A minibinder for a Blastopirellula 8-oxo-dGTP diphosphatase, mutant by mutant

The target is 8-oxo-dGTP diphosphatase from Blastopirellula: MTSHPYNRQTPSVRRKAAVAVIVRQRRLLVIRRSQNVPAPGKLCFPGGGIQPNESEQEAVVREIAEEIGVSCFPQQKIWHSQTSWGTDVAWWAAEIAEDAQIEINLDEVAEYFWLRPAELHAHVDLLPSNHEFLSAWKAQTFTIADFSDPFARHADD

The starting binder has 67 residues: MSVEEAVREAYRAPRVSAGEIRDLIRRLLEMRAIDRAVYWRALKILVPVIRREARRERALGLRPRSF

Computed backbone of the complex, before any changes:
Amino acid sequence: MTSHPYNRQTPSVRRKAAVAVIVRQRRLLVIRRSQNVPAPGKLCFPGGGIQPNESEQEAVVREIAEEIGVSCFPQQKIWHSQTSWGTDVAWWAAEIAEDAQIEINLDEVAEYFWLRPAELHAHVDLLPSNHEFLSAWKAQTFTIADFSDPFARHADD
Amino acid sequence: MSVEEAVREAYRAPRVSAGEIRDLIRRLLEMRAIDRAVYWRALKILVPVIRREARRERALGLRPRSF
């Protein structure tokens, strides 16, 4: 009897990231990436790489503090995606305090926006992985608590 | 001693990072030892510390650039 104890012929290092989906008045908090980070000038949900021994929720709290200077509370894991290049992305609905004053970290973030889902999905600068999230949401692959009919035009009136 | 003072004193302890304090505060909330109001106040104090630690780590080359 022989076994194949080793099958790690390719590096299977998968980057793991967590992103925050923060909702206010049916708008999503998104950032424009600074010139100092990969994909400069693109729009994305705030978030980043999960550190060793860090949970997804802990990464969301840390990245939101680092990027936009506010505390947050991760409420619900809403989706998981995997890029073809080996990055696992955890998508967390998260809350920030009602009186939070966003202070962007200009080293990482050039600006921020509150955009409706349809506006964001139509944005030419949005990262492809974030388009995938919005497409899955529009297709009702998942729901976000307390956000019914997120792509309805009439709801925007 | 207020929650704000307790968090600041815990951060002053040698060998305790902002991340460890954040994790403790989250666990206390999950155990219902503190409520959400206390959780928000404690995290608000940690935000500038988290940012300072991240900036220092990047300047020292201890953390890869964000992706």
């Amino acid at each position: 009897m022989t076994s194949h104890p080793y099958n790690r012929q390719t590096p299977s290092v998968r980057r793991k990231a967590a992103v925050a989906v923060i909702v206010r008045q049916r708008r999503l908090l998104v950032i424009r990436r600074s010139q100092n980070v990969p994909a400069p000038g693109k729009l994305c949900f705030p978030g980043g790489g999960i550190q060793p021994n860090e949970s997804e929720q802990e990464a969301v709290v840390r990245e939101i503090a680092e990027e936009i200077g506010v505390s947050c509370f991760p409420q619900q894991k809403i989706w998981h995606s995997q890029t073809s290049w080996g990055t696992d992305v955890a998508w967390w609905a998260a809350e920030i305090a009602e009186d939070a004053q966003i202070e962007i970290n200009l080293d990482e973030v050039a600006e921020y926006f509150w955009l409706r889902p349809a506006e964001l999905h139509a944005h030419v600068d949005l990262l492809p992985s974030n388009h995938e999230f919005l497409s899955a949401w529009k297709a009702q692959t998942f729901t976000i608590a307390d956000f019914s009919d997120p792509f309805a035009r009439h709801a925007d009136d | 001693m207020s929650v704000e003072e307790a968090v600041r004193e815990a951060y002053r302890a040698p060998r305790v990072s902002a991340g460890e304090i954040r994790d403790l505060i989250r666990r206390l909330l999950e155990m219902r030892a503190i409520d959400r109001a206390v959780y928000w106040r404690a995290l608000k104090i940690l935000v500038p510390v988290i940012r300072r630690e991240a900036r220092r780590e990047r300047a020292l080359g201890l953390r890869p650039r964000s992706f």

The site centers on a target helix bearing Glu58, Val61, Ala65 and Glu66, and a neighboring loop and strand running from Gly69 to Pro74. Acidic side chains surround its nonpolar patches. The binder docks through its second helix (including Arg22, Arg26 and Leu29) and its third (including Tyr39, Trp40, Val47 and Arg51), while its tail ends at Phe67, near the target's Arg33.

All structures and effects of sequence changes described here are computed, not measured. Each mutant is built on and compared with the current lead, initially the starting binder, and every change refers to a binder residue.

1. Tyr39Phe + Leu43Trp + Val47Leu + Arg51Lys leaves predicted binding about the same. Phe39 lacks the hydroxyl of tyrosine and loses the hydrogen bond to the target's Cys72 backbone, but Trp43 now bonds there. Leu47 covers much the same patch as valine. Lys51 trades arginine's hydrogen bonds to the target backbone at Ala65, Glu66 and Glu103 for a salt bridge with Glu103. Gains and losses may cancel, and the starting binder remains the current lead.

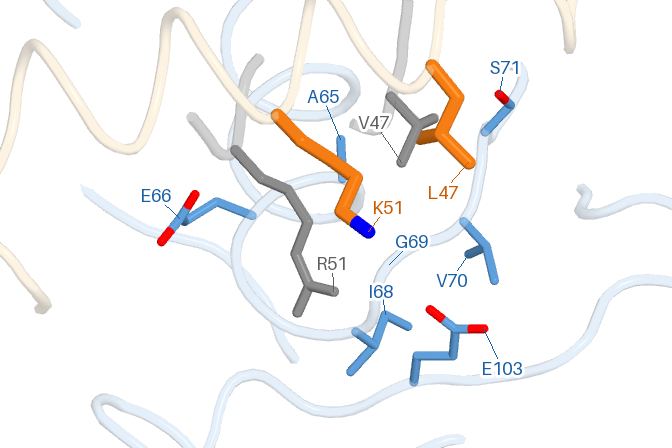
Arg51Lys and Val47Leu near the target's Ala65, Gly69 and Glu103, with old side chains gray, new ones orange and target residues blue. In every panel, a dashed line is a polar contact in that particular model; a bond that most other predictions lack is treated as absent in the text.

2. Tyr39Gln is predicted to stabilize the complex greatly. In the third helix, glutamine still lies against the target's Phe73 but gives up the hydrogen bond to Cys72. Meanwhile the binder's Arg22 leaves the target's Glu58 and Val61, exchanges its Glu54 salt bridge for packing, and bonds to the Asn53 backbone. These contacts do not readily explain so large a gain. This mutant becomes the current lead.

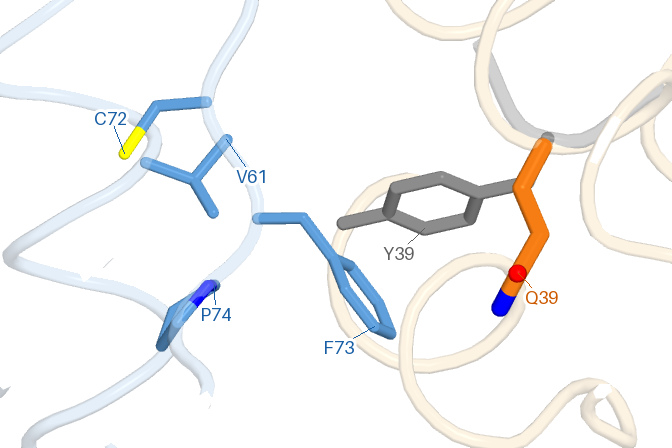
Tyr39Gln beside the target's Cys72, Phe73 and Pro74.

3. With Ile25Val + Arg26Gln + Ala54Val + Phe67Tyr, the modelled interaction gets weaker. In the second helix, the shorter Val25 no longer reaches the target's Arg62, and neutral Gln26 loses both the salt bridge to Glu58 and the hydrogen bond to Asn53. Val54 still meets the target's Glu66, and Tyr67 keeps the backbone bond to Arg33. The thinner contact along the second helix could be responsible, but no change is isolated. The lead stands.

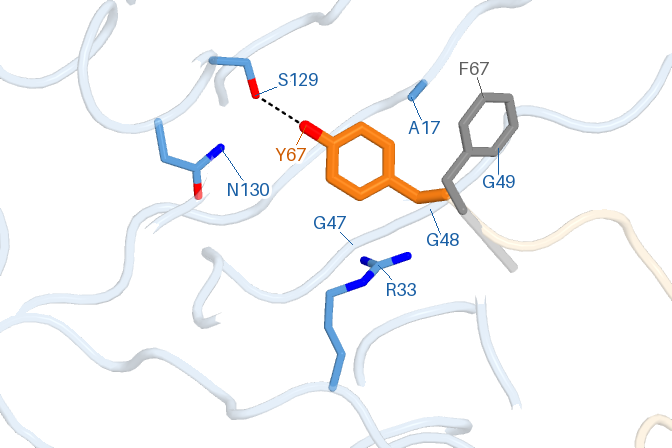
Phe67Tyr near the target's Ala17, Arg33 and Gly48.

4. Arg26His + Leu29Met + Arg36His + Arg51Ala gives a far poorer predicted binder. Leu29 had nestled among the target's Gln57, Glu58, Val61, Phe73 and Pro74, whereas methionine reaches only Gln57. Ala51 is too short to replace arginine's backbone hydrogen bonds or its salt bridge to the target's Glu103. His26 retains just a hydrogen bond to the target's Glu58, and His36 comes off Phe73. Both helices lose contacts, so the cost cannot be assigned to one change. None is kept.

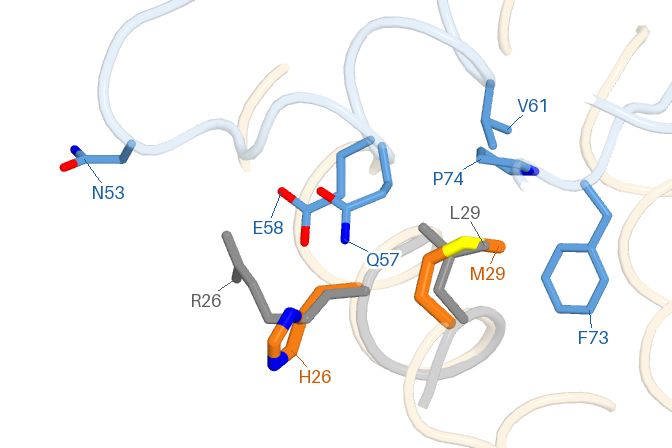
Leu29Met and Arg26His near the target's Gln57, Glu58 and Phe73.

5. Predicted binding is weaker for Leu43Tyr + Ala54Leu + Arg63Ser + Phe67Tyr. Tyr43 sits more fully on the target's Val61 and Ser71 than leucine did, and Leu54 stays on Glu66. The losses are in the tail: Ser63 drops the salt bridge to the target's Glu66, and Tyr67 leaves Arg33, Gly48 and Thr87 to brush a different patch. A looser tail is one possible cause, though the bulkier helix residues may also contribute. The lead is unchanged.

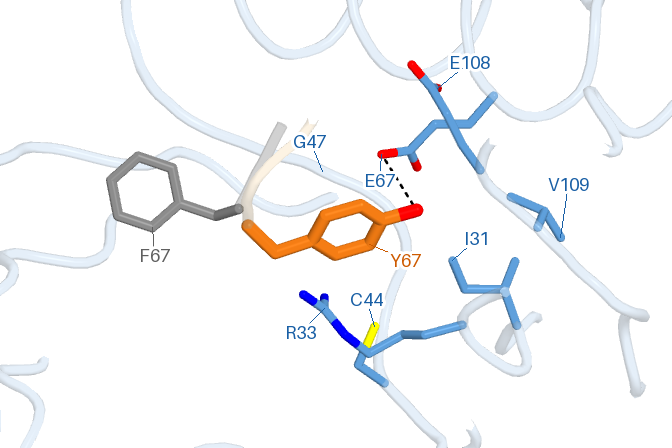
Phe67Tyr with the target's Arg33, Cys44, Gly47 and Glu108.

6. Ile25His + Leu29Lys + Arg36Phe + Phe67Asp is predicted to destabilize the complex severely. The binder cannot be placed reliably, so there are no new contacts to read. Ile25 had rested on the target's Glu58, Val61 and Arg62, next to Leu29. Putting polar or charged groups at both positions plausibly spoils a nonpolar contact surface, but the other changes cannot be excluded. The mutant is set aside.

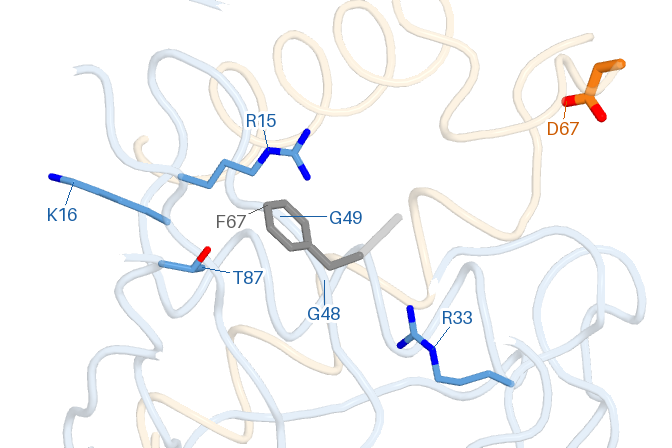
Phe67Asp, laid onto the earlier design's pose, near the target's Arg33, Gly48 and Thr87.

7. Leu29Tyr makes the modelled interaction much weaker. Tyrosine holds no lasting contact with the target, so leucine's packing between the target's helix and Phe73 disappears. The binder's Arg22 also shifts from the target's Asn53 and Glu54 back toward Glu58 and Val61. This single change shows that position 29 matters, and suggests that a long, rigid ring fits poorly where a compact, branched side chain sat. Leucine stays.

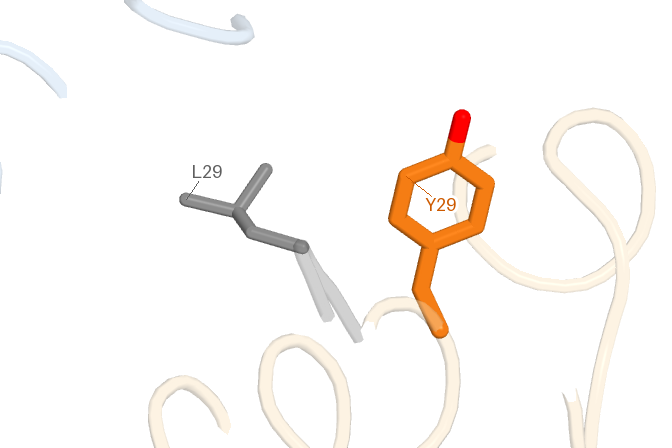
Leu29Tyr, with the old binder laid onto the new pose and no target residues drawn.

8. Leu29Trp is a poorer predicted binder. Tryptophan reaches the target's Gln57 and Pro74 but misses Glu58, Val61 and Phe73. New hydrogen bonds from the binder's Arg22 and Leu43 to the target's Gln51 and Ser71 apparently do not compensate. The penalty is smaller than with tyrosine despite the larger ring, so shape and retained packing probably matter more than size alone. The lead again keeps leucine.

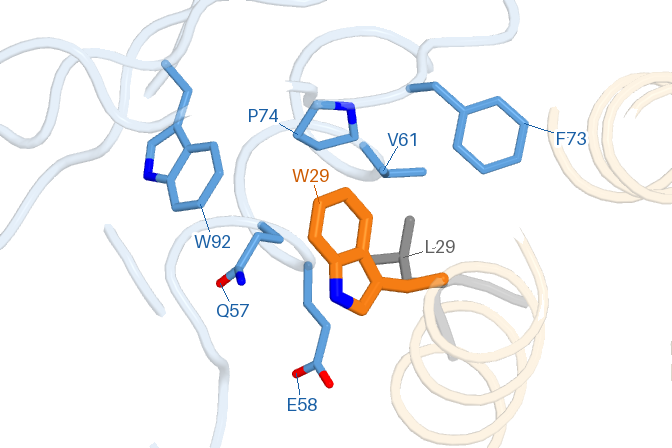
Leu29Trp among the target's Gln57, Val61, Phe73 and Pro74.

9. For Glu30Ala + Arg32Tyr + Gln39Tyr + Ile50Val, predicted binding is stronger. Arg32 had no stable partner, whereas Tyr32 lays its ring on the target's Phe73 and hydrogen-bonds to Glu95. The restored Tyr39 also meets Phe73 and regains the Cys72 backbone bond. Val50 keeps the target's Ala65 and Glu66 but loses Arg62, and position 30 stays out of contact. Better coverage of Phe73 is an appealing explanation, but unproven, especially since removing Tyr39 helped earlier. All four changes pass into the new current lead.

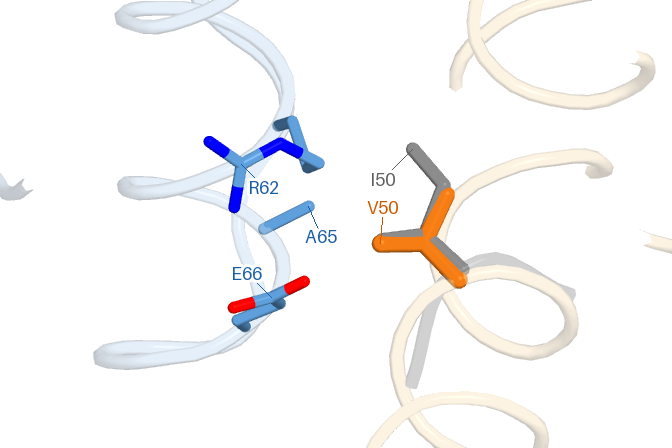
Ile50Val beside the target's Arg62, Ala65 and Glu66.

10. Leu29Glu + Leu43Phe + Lys44Arg + Arg58Phe is predicted to destabilize the complex. Glu29 gives up leucine's packing and puts a negative charge near the target's Glu58. Phe58 still touches the target's Asp107 but cannot form arginine's salt bridges to Asp107 and Glu108. Phe43 preserves its predecessor's contacts, and Arg44 gains a salt bridge to the target's Asp99. Position 29 is a reasonable suspect given the single mutants, though position 58 may share the cost. The lead stands.

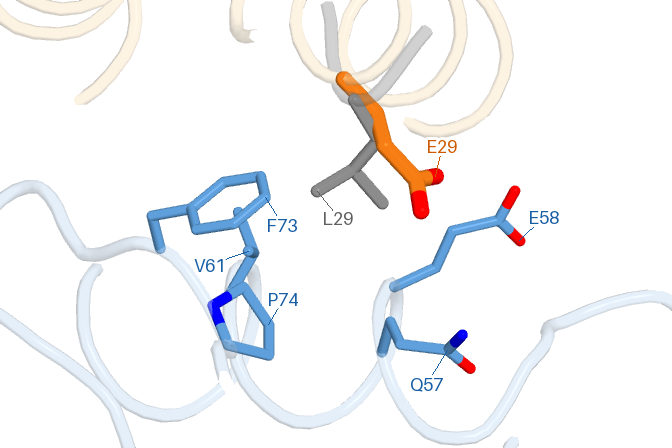
Leu29Glu near the target's Glu58, Val61 and Phe73.

11. Arg22Lys has little effect on predicted binding. Arginine lay along the target's loop at Asn53 and Glu54; lysine meets Gln51 and Glu54 and bonds to the Pro52 backbone. This polar loop seems to accommodate either long, positive side chain. The lead keeps arginine.

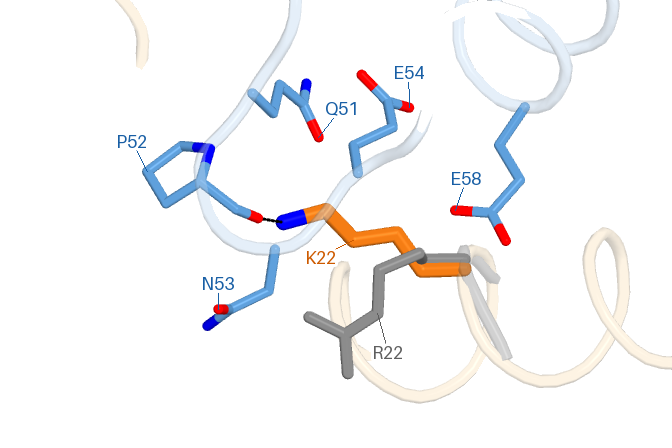
Arg22Lys beside the target's Gln51, Pro52, Asn53 and Glu54.

12. With Arg26Met, the modelled interaction is essentially unchanged. Methionine only grazes the target's Glu58, losing both the salt bridge there and the bond to the Asn53 backbone. Those interactions appear dispensable in this lead, perhaps because water competes well for surface charges. This also cautions against blaming position 26 for mutants 3 and 4. Arg26 is retained.

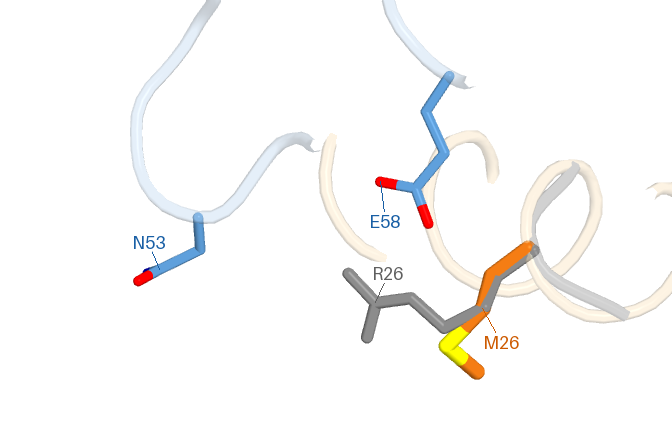
Arg26Met near the target's Asn53 and Glu58.

13. Arg63His yields a comparable predicted binder. Although this tail position paired with the target's Glu66 in earlier leads, neither arginine nor histidine has a persistent partner here, so there is probably little to lose. The lead is unchanged.

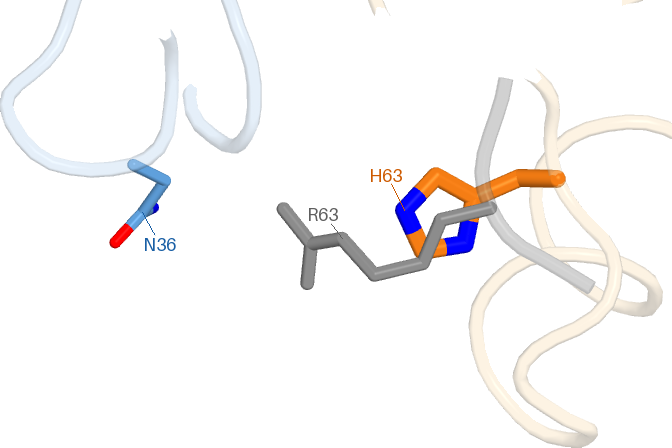
Arg63His with the target's Asn36.

14. Phe67Met is predicted neither to stabilize nor to destabilize the complex appreciably. The ring's packing on the target's Ala17, Val19 and Gly48 is lost, while the hydrogen bond to Arg33 survives because it uses the binder's backbone. The terminal ring therefore seems to add little. Phe67 stays in the lead.

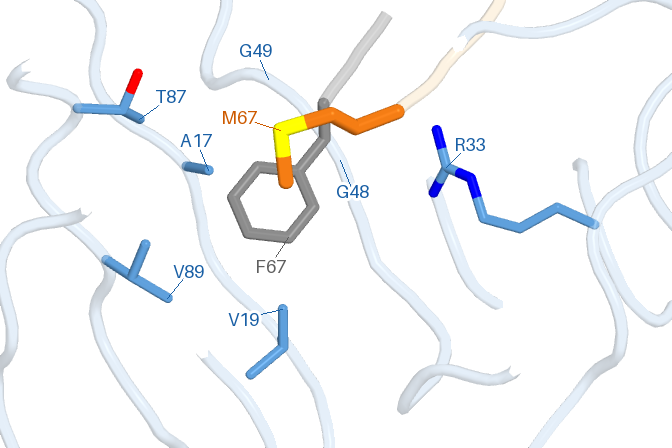
Phe67Met near the target's Ala17, Val19, Arg33 and Gly48.

15. Predicted binding holds level with Ala30Glu + Tyr32Arg + Arg36Pro + Val50Ile. Arg32 now takes over tyrosine's role, lying on the target's Phe73 and forming a salt bridge with Glu95. Ile50 covers the same target residues as valine, and positions 30 and 36 make no stable contact. This sequence is simply the starting binder with Pro36, yet it matches a much improved lead. Either proline helps indirectly or the prediction is sensitive to small shifts in pose. The lead is not replaced.

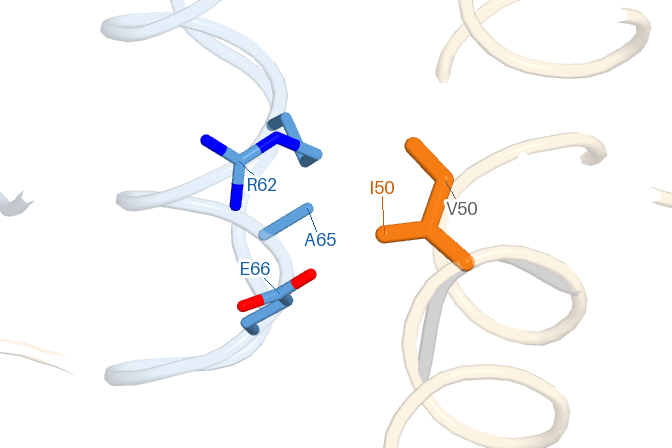
Val50Ile beside the target's Arg62, Ala65 and Glu66.

16. Ala30Glu + Val50Ile + Ala59Arg + Pro64Ser leaves the modelled interaction about as strong as before. Positions 30, 59 and 64 have no lasting target contact with either residue, and Ile50 again rests on the target's Ala65 and Glu66. This suggests that Ala30 and Val50 are not essential to the gain in mutant 9. The lead stays.

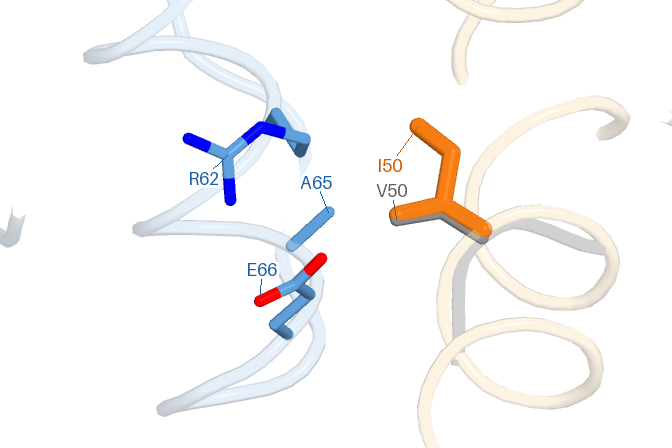
Val50Ile in this mutant, near the target's Ala65 and Glu66.

The best design overall is mutant 9: MSVEEAVREAYRAPRVSAGEIRDLIRRLLAMYAIDRAVYWRALKILVPVVRREARRERALGLRPRSF

It is a far better predicted binder than the start, with a confidently modelled interface. Because position 39 returns to tyrosine, its net changes are Glu30Ala + Arg32Tyr + Ile50Val.

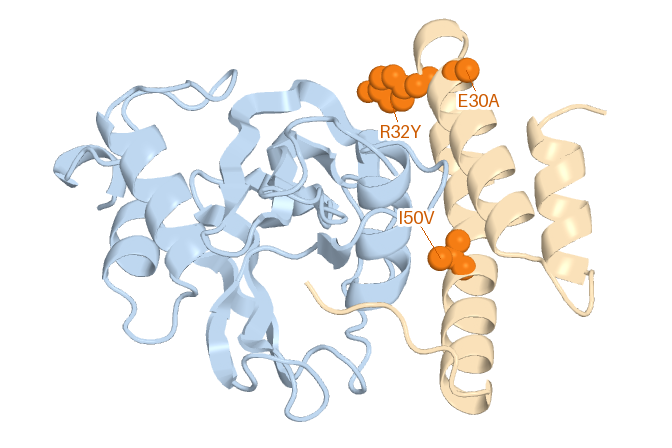
The final complex, with the target pale blue, the binder pale orange and side chains that differ from the start as orange spheres.

Against this target, the predictions most clearly favor leucine at binder position 29, packed among the target's Gln57, Glu58, Phe73 and Pro74. Tyrosine and tryptophan each weaken predicted binding there, and methionine, lysine and glutamate appear only in poorer combinations. Beside it, the favored designs keep nonpolar Ile25 on the target's helix.

They also cover the target's Phe73 and its neighbors. Binder position 32 can use tyrosine or arginine to span the target's Phe73 and Glu95, and position 39 takes tyrosine or glutamine, depending on background. The binder's Trp40 makes broad contact here but is never varied. Further along, nonpolar binder residues at 43, 47 and 50 line the target's Val61, Ala65 and Ser71, with valine or isoleucine serving at 50.

At the acidic rim, the predictions favor keeping long, positive binder side chains at 51, facing the target's Glu103, and at 58, facing Asp107 and Glu108, although that evidence comes only from combined changes. Binder positions 22, 26, 63 and 67 each tolerate the single change tried. The main things to avoid are aromatic or charged replacements for Leu29, and stripping contacts from both binder helices at once.